An arginine, the last of three in a row, sits where a loop runs into a strand on the YokE-like PH domain-containing protein from Nitriliruptor sp. Beside it, valines and leucines form a greasy surface that a 125-residue nanobody is modelled to cover. Every structure and binding effect described here comes from computation, with nothing measured.

The target, possibly one domain of the full protein: MLRRTSHHLAAEEVLLGTAVGLEIDGRRRQVLLLTDQRVLRVGLRNDVPDELPVAGSRAAFAEVGGILTVSNAAGRLELRGVEPAAAGRVELLLGWHRSRLRSRATEDLRHVRIVPA

The starting nanobody: QVQLVESGGGLVQAGGSLRLACIASGRTDSIILMAWFRQAPGKEREFVAAIIWGTGETYYGESVKGRFTISRDNAKNTVYLQMNRLKPEDTAVYFCAAPGDDVDDYYGGDGGFFWGQGTQVTVSS

Computed backbone of the complex, before any changes:
């Protein structure tokens, strides 16, 4: 095949939601970015963002400690002290994306906009 | 704490351009990212663009991708939003936002972000 299959992931990547929290075992601030392709955890220092693909990932939230966990078979991302509303939006969007995998033939696009209150 | 001040809004014809600026002051040494959101009357606030401070990576909402560009001026703690090919649907108050920098500031009232006052952008047809 001579045609490049280059996919401009960054150019087509859409940010759907965010959640702010702290490292589980520290005091550093962390920001979770949920896009239509991946979940990233971004920190303040020179840390390389950790990421998981949205495909195959699920989220869980524990109100005690405000612990948001996004996980799949290969790994997980966790934050503590996350606002319940932000965590709920992440759970909702990941659930929405998982259901879209079953309906790929319909080409439904994400119309849900997630905006911090 | 961090204070955010937006500027650059105004009235512009469809197809035109505007450049918004957001100047951060105060405790700017803890900025993880800066973002732009917008809110049209009667609608929920929606994400527009974000730039990660450490890596410079940028992210855009679907409705603005390819038309808007977020950028940063490290020397001035300033983030810009270059808005090209504006449409009437882009009419909104545009807000600059950054995550709170205090570990105990769990609820800034807005998902852990501090917000500027907003700047009005009106795109006429």
């Amino acid at each position: 095949m001579l045609r490049r299959t280059s996919h401009h992931l960054a150019a087509e990547e859409v940010l759907l939601g965010t959640a702010v929290g702290l490292e589980i075992d520290g005091r550093r601030r962390q920001v979770l970015l949920l896009t239509d392709q991946r979940v990233l955890r971004v920190g303040l220092r020179n840390d390389v963002p950790d990421e998981l693909p949205v495909a195959g990932s699920r989220a869980a939230f524990a109100e005690v400690g405000g612990i948001l966990t996004v996980s799949n078979a290969a790994g997980r991302l966790e934050l503590r002290g996350v606002e319940p509303a932000a965590a709920g939006r992440v759970e909702l969007l990941l659930g929405w994306h998982r259901s879209r995998l079953r309906s790929r033939a319909t080409e439904d696009l994400r119309h849900v906009r997630i905006v911090p209150a | 704490q961090v204070q955010l001040v937006e500027s650059g809004g105004g009235l512009v014809q469809a197809g035109g351009s505007l450049r918004l600026a957001c100047i951060a002051s105060g405790r700017t040494d803890s900025i993880i990212l800066m973002a732009w959101f917008r809110q049209a009357p009667g609608k929920e606030r929606e994400f527009v663009a974000a730039i990660i401070w450490g890596t410079g990576e940028t992210y855009y909402g679907e409705s603005v991708k390819g038309r808007f560009t977020i950028s940063r001026d490290n020397a001035k703690n300033t983030v810009y939003l270059q808005m090209n090919r504006l449409k009437p649907e882009d009419t909104a108050v545009y807000f600059c936002a950054a995550p709170g920098d205090d570990v105990d500031d769990y609820y800034g009232g807005d998902g852990g972000f501090f917000w500027g006052q907003g700047t009005q952008v009106t795109v006429s047809s």

Residues are numbered sequentially along each chain, without an antibody numbering scheme. Each variant is compared with the parent sequence, the best design so far, and every swap is in the nanobody.

## Two CDR3 glycines

What happens with G100W and G109D together? The pair is predicted to be strongly deleterious. In the parent sequence, G100 makes a backbone hydrogen bond to the target's R29, while G109 only grazes the target's A117. The variant cannot be placed reliably on the target. Either the bulky ring or the added charge could be responsible.

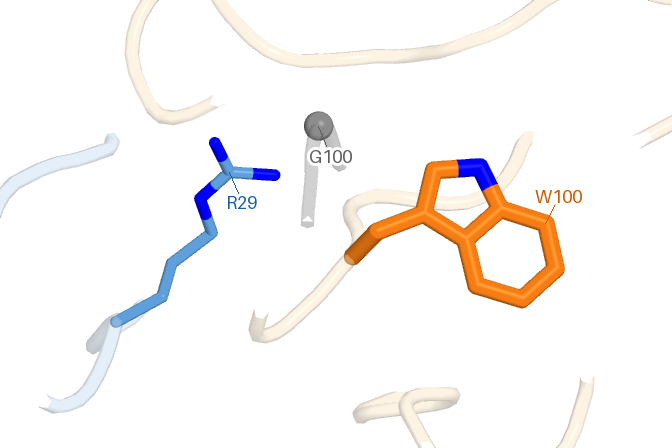
G100W beside the target's R29, with the old side chain in gray, the new one in orange and target residues in blue, as in all the close-ups. Here and below, any dashes link polar atoms that lie close in one sampled model; a bond that most other predictions lack is treated as absent in the text.

## Serine at 57

Can CDR2 take E57S? The swap is predicted to be damaging, and the variant has no dependable binding pose. E57 has no consistent contact with the target in the starting model, so the contacts leave this result unexplained.

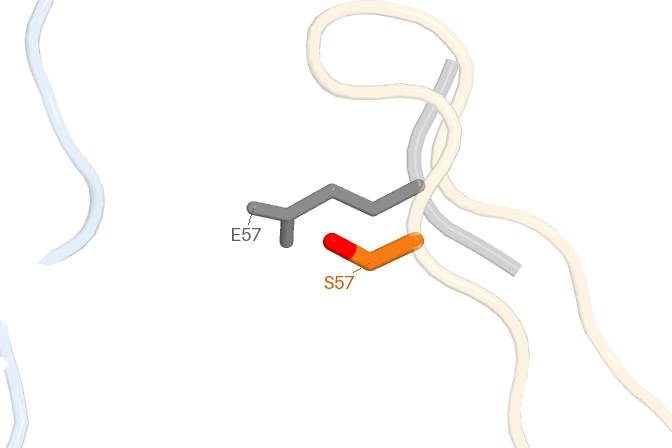
E57S, with no target residue near enough to draw.

## Leucine at 31

Does I31L in CDR1 make a difference? It is predicted to be neutral. Both isomers just brush the target's L44, so branching probably matters little here. Elsewhere, the nanobody's I52 and W115 lose touch with the target's L33 and P116, respectively, at no apparent cost.

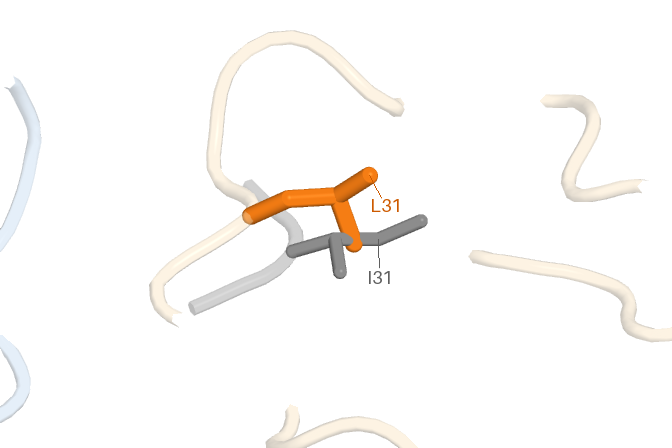
I31L, with no target residue in drawing range.

## Moving a tyrosine

How does CDR3 respond to Y106D with G108Y? Heavy damage is predicted, and no convincing pose emerges. Y106 rests against the target's E83, whereas G108 has no regular partner. An aspartate might repel E83, or a tyrosine might restrict a flexible stretch of loop, but this variant cannot separate the two.

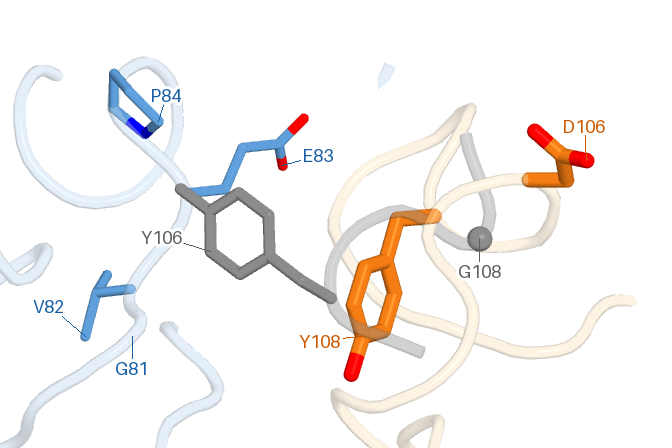
Y106D and G108Y laid onto the parent's pose, near the target's G81, V82, E83 and P84.

## Arginine at 32, valine at 113

What about I32R in CDR1 with F113V in CDR3? Together they are predicted to be severely deleterious. I32 nestles among the target's R29, V31, V42, G43 and L44, and F113 lies against its T18 and V20. The variant's placement is uncertain. Arginine brings positive charge to a greasy patch bordered by arginines, and valine has less reach than phenylalanine, so both are plausible culprits.

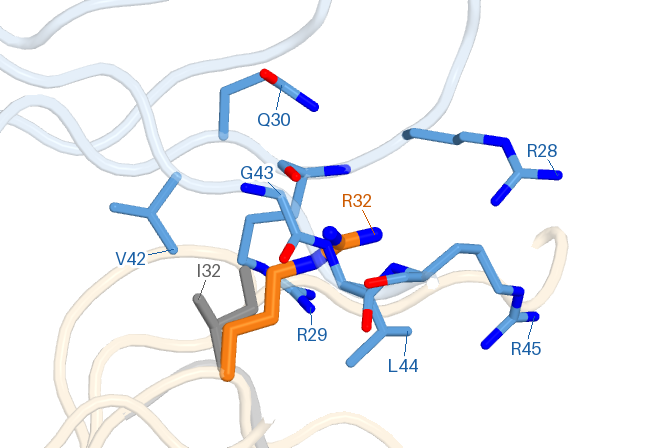
I32R laid onto the parent's pose, among the target's R28 to Q30 and V42 to R45.

## Leucine at 100

How does G100L fare? This CDR3 swap is predicted to be beneficial, and the variant becomes the parent sequence. Leucine keeps the backbone hydrogen bond to the target's R29. The gains appear next door, where the nanobody's D101 now packs against the target's R28, forms a salt bridge with it and hydrogen bonds to the R29 backbone. Meanwhile, the nanobody's F37 and W115 leave the target's P116, and its G111 loses a hydrogen bond to the target's E83.

Leucine is less flexible than glycine and may steady the loop with D101 facing the target. The earlier G100W/G109D result therefore cannot mean that position 100 needs glycine.

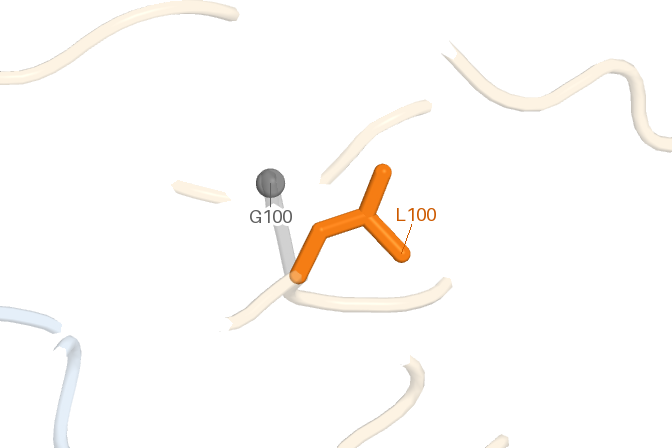
G100L, with the old binder laid onto the new pose and no target residue close enough to draw.

## Glutamine at 101

Can CDR3 accommodate D101Q? The prediction is a strongly damaging one. D101 touches the target's L44, pairs with R28 and bonds to the R29 backbone, while the glutamine variant finds no reliable pose. Glutamine is longer and uncharged, which probably disrupts that arrangement.

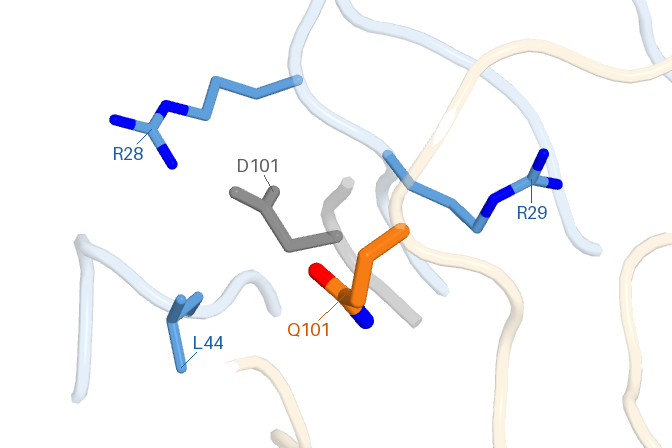
D101Q laid onto the parent's pose, beside the target's R28, R29 and L44.

## Serine at 55

Does CDR2 notice T55S? The swap is predicted to be tolerated, with no gain, so threonine stays. T55 skims the target's D47, and serine has no lasting contact. The pose shifts, bringing the nanobody's Y107 onto the target's R29 and taking its Y59 off the target's L15. The threonine methyl seems to contribute little.

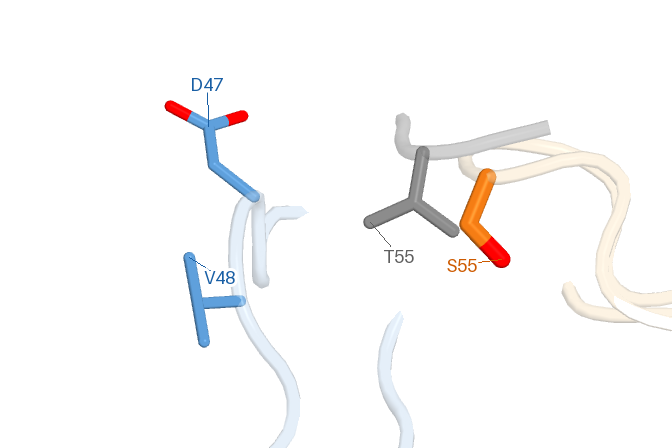
T55S near the target's D47 and V48.

## Asparagine at 30

What does S30N do in CDR1? Its predicted effect is neutral, and it is not carried forward. Both small polar residues only graze the target's L44, as befits a position at the rim. A salt bridge appears between the nanobody's E57 and the target's R38, without an overall benefit.

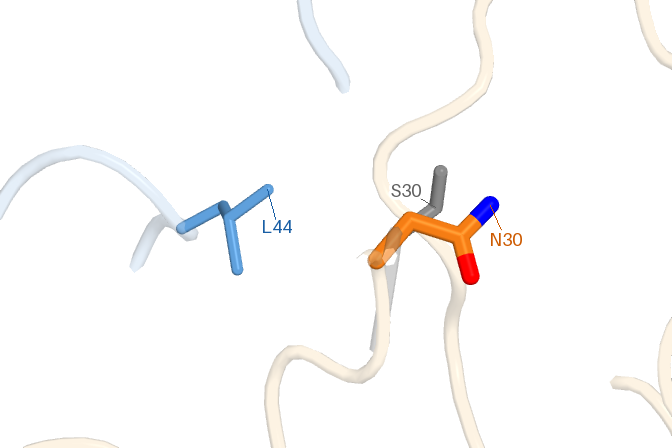
S30N next to the target's L44.

## Lysine at 54, tyrosine at 113

What comes of G54K in CDR2 with F113Y in CDR3? The combination is predicted to be advantageous, and both swaps enter the parent sequence. Where glycine had no steady partner, K54 forms a salt bridge with the target's D47 and a hydrogen bond to its L44 backbone. Y113 keeps phenylalanine's packing against the target's V20 and adds a hydrogen bond to T18, a natural role for its hydroxyl. The nanobody's P99 also regains contact with V20, and its G111 bonds to the target's E83 again. Both swaps make chemical sense, but neither can take the credit alone.

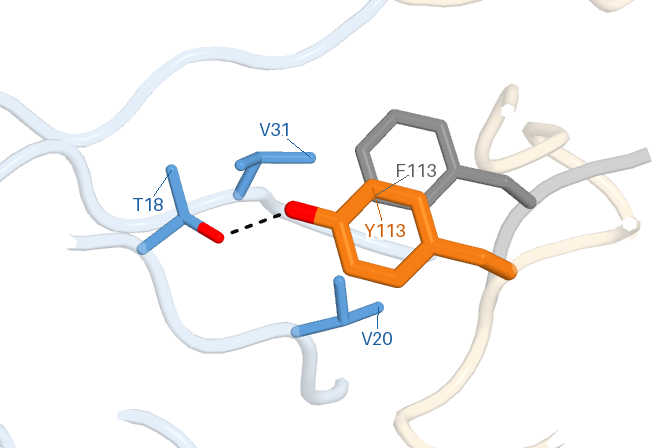
F113Y with the target's T18, V20 and V31.

## Aspartate at 107

Is there room in CDR3 for Y107D? The swap is predicted to be neutral and is set aside. Tyrosine makes only glancing contact with the target's R29, and aspartate, despite its complementary charge, makes no stable contact at all. The nanobody's Y59 gains a hydrogen bond to the target's R38. The ring at 107 appears dispensable.

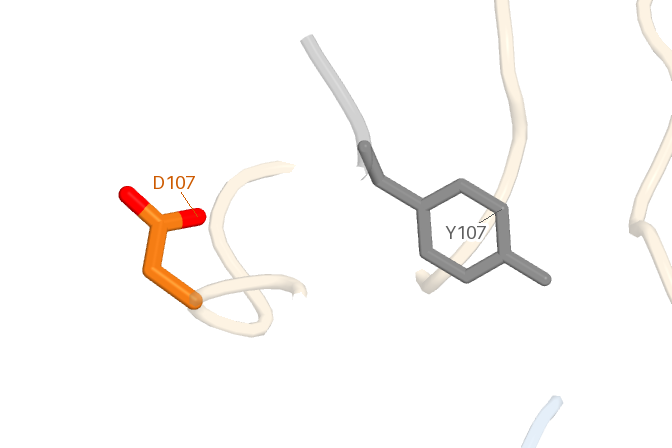
Y107D, with the old binder laid onto the new pose and no target residue near enough to show.

## Histidine at 32, isoleucine at 101

How do I32H and D101I work together? They are predicted to be highly deleterious, leaving no trustworthy pose. In the parent sequence, I32 sits against the target's R29, V31, V42 and G43, and D101 forms salt bridges with its R28 and R45. The variant puts a polar ring on a greasy patch and a greasy side chain between positive charges. Either mismatch might be enough.

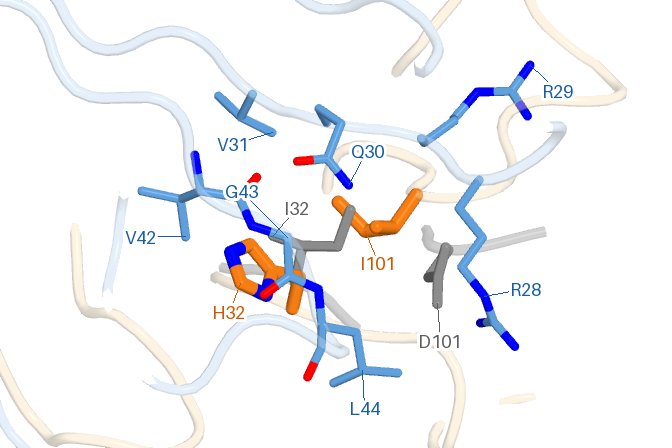
I32H and D101I laid onto the parent's pose, among the target's R28 to V31 and V42 to L44.

## Leucine at 32

Is I32L an even trade in CDR1? It is predicted to be damaging. Leucine still meets the target's R29, V31 and G43 and picks up Q30 and L44, but loses V42. Despite some new contacts elsewhere, the nanobody's P99 comes off the target's V20, and its G111 loses the bond to the target's E83. Since the isomers are similarly hydrophobic, the site probably prefers isoleucine's shape.

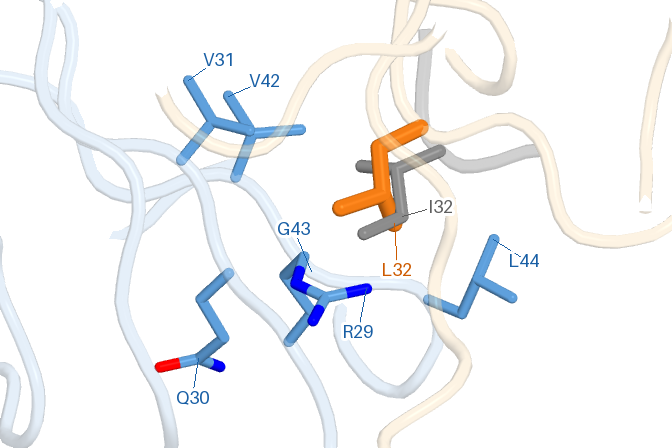
I32L among the target's R29, Q30, V31, V42, G43 and L44.

## Asparagine at 101

What follows from D101N? This swap is predicted to be severely damaging, and the variant's pose is unresolved. Asparagine nearly matches aspartate in size but cannot form its salt bridges with the target's R28 and R45. Together with D101Q, this points to negative charge as the key property here.

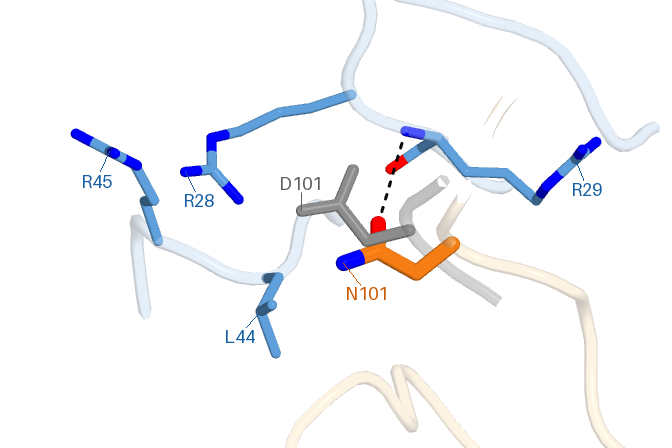
D101N beside the target's R28, R29, L44 and R45.

## Phenylalanine at 107

How does CDR3 take Y107F? A strongly deleterious effect is predicted, with no credible pose. Y107 hardly reaches the target's R29, so the contacts do not account for this. Aspartate was tolerated here, which suggests that the loop may want something polar rather than the hydroxyl specifically.

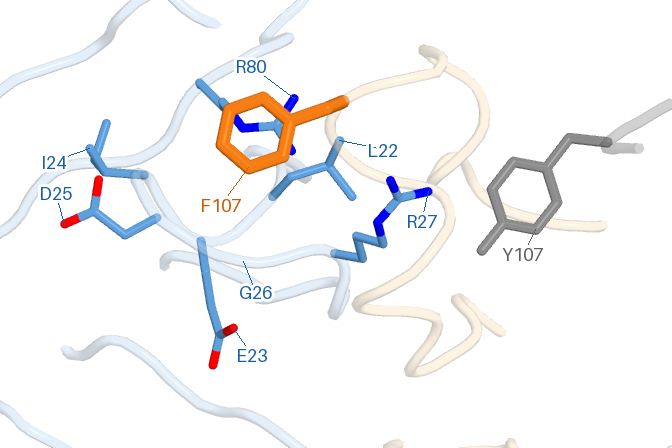
Y107F laid onto the parent's pose, near the target's L22 to R27 and R80.

## Glutamine at 54, tyrosine at 57

What happens when CDR2 carries K54Q and E57Y? The pair is predicted to be deleterious. Q54 only brushes the target's L44 and R45, giving up lysine's salt bridge to D47 and its bond to the L44 backbone. Y57 leans on the target's H7, replacing the salt bridge that E57 makes with the target's R38 in the parent sequence. The nanobody's K65 gains a bond to the target's E12 backbone. Lost charge pairing is a likely cause, though the cost cannot be divided between the swaps.

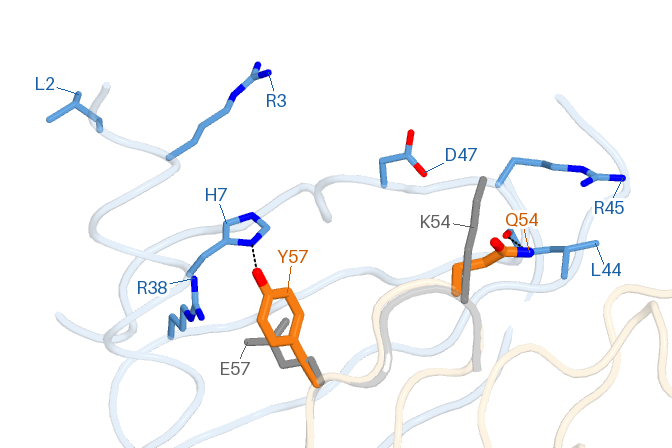
K54Q and E57Y with the target's L2, R3, H7, R38, L44, R45 and D47.

## Valine at 99

What does P99V change in CDR3? It is predicted to be beneficial and is kept. Valine covers the same target residues as proline, V20 and V31, a good hydrophobic match. Around it, the nanobody's I32 and L33 leave the target's V31. I32 reaches the target's L44, and the nanobody's L33 and I52 both meet the target's L33. Releasing proline's backbone constraint may let the loops settle more comfortably.

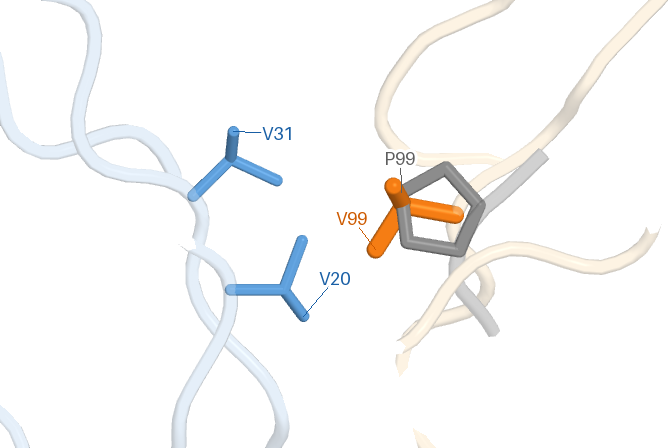
P99V against the target's V20 and V31.

## What the target wants

The best design combines G54K, P99V, G100L and F113Y. It is predicted to be far better than the start, although confidence in its interface is only moderate.

Its sequence: QVQLVESGGGLVQAGGSLRLACIASGRTDSIILMAWFRQAPGKEREFVAAIIWKTGETYYGESVKGRFTISRDNAKNTVYLQMNRLKPEDTAVYFCAAVLDDVDDYYGGDGGYFWGQGTQVTVSS

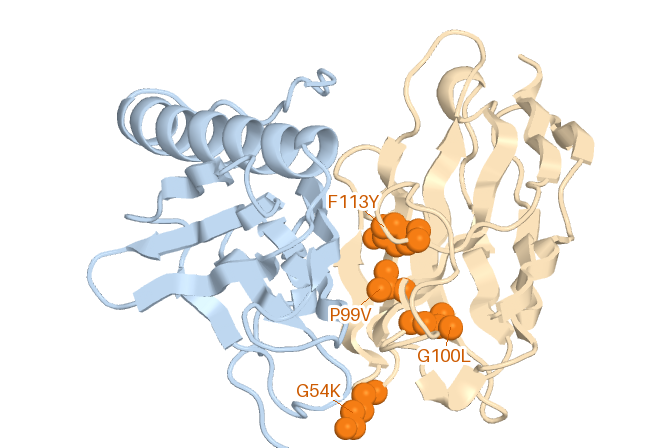
The final complex, with the target in pale blue, the nanobody in pale orange and side chains that differ from the start as orange spheres.

The predictions favor a hydrophobic center: isoleucine at nanobody position 32 against the target's V42, G43 and L44, and valine at 99 against its V20 and V31. The nanobody's L33, F47, I52 and Y59 extend this cover over the target's L15, L33 and L40, while its Y60 and K65 bond to the target's backbone between A11 and L15. None of those supporting positions was varied.

Around that center, the predictions favor matched polar groups. The clearest case is aspartate at 101 facing the target's R28, with leucine at 100 beside it. Lysine at 54 for the target's D47 and tyrosine at 113 for its T18 and V20 are supported as a pair, and glutamate is the preferred residue of those tried at 57.

Nanobody positions 30, 31 and 55 accept the conservative swaps tried. The predictions argue against neutralizing D101, replacing I32 even with leucine, or putting phenylalanine at 107, and they advise caution with the paired swaps tried at 100 and 109 and at 106 and 108.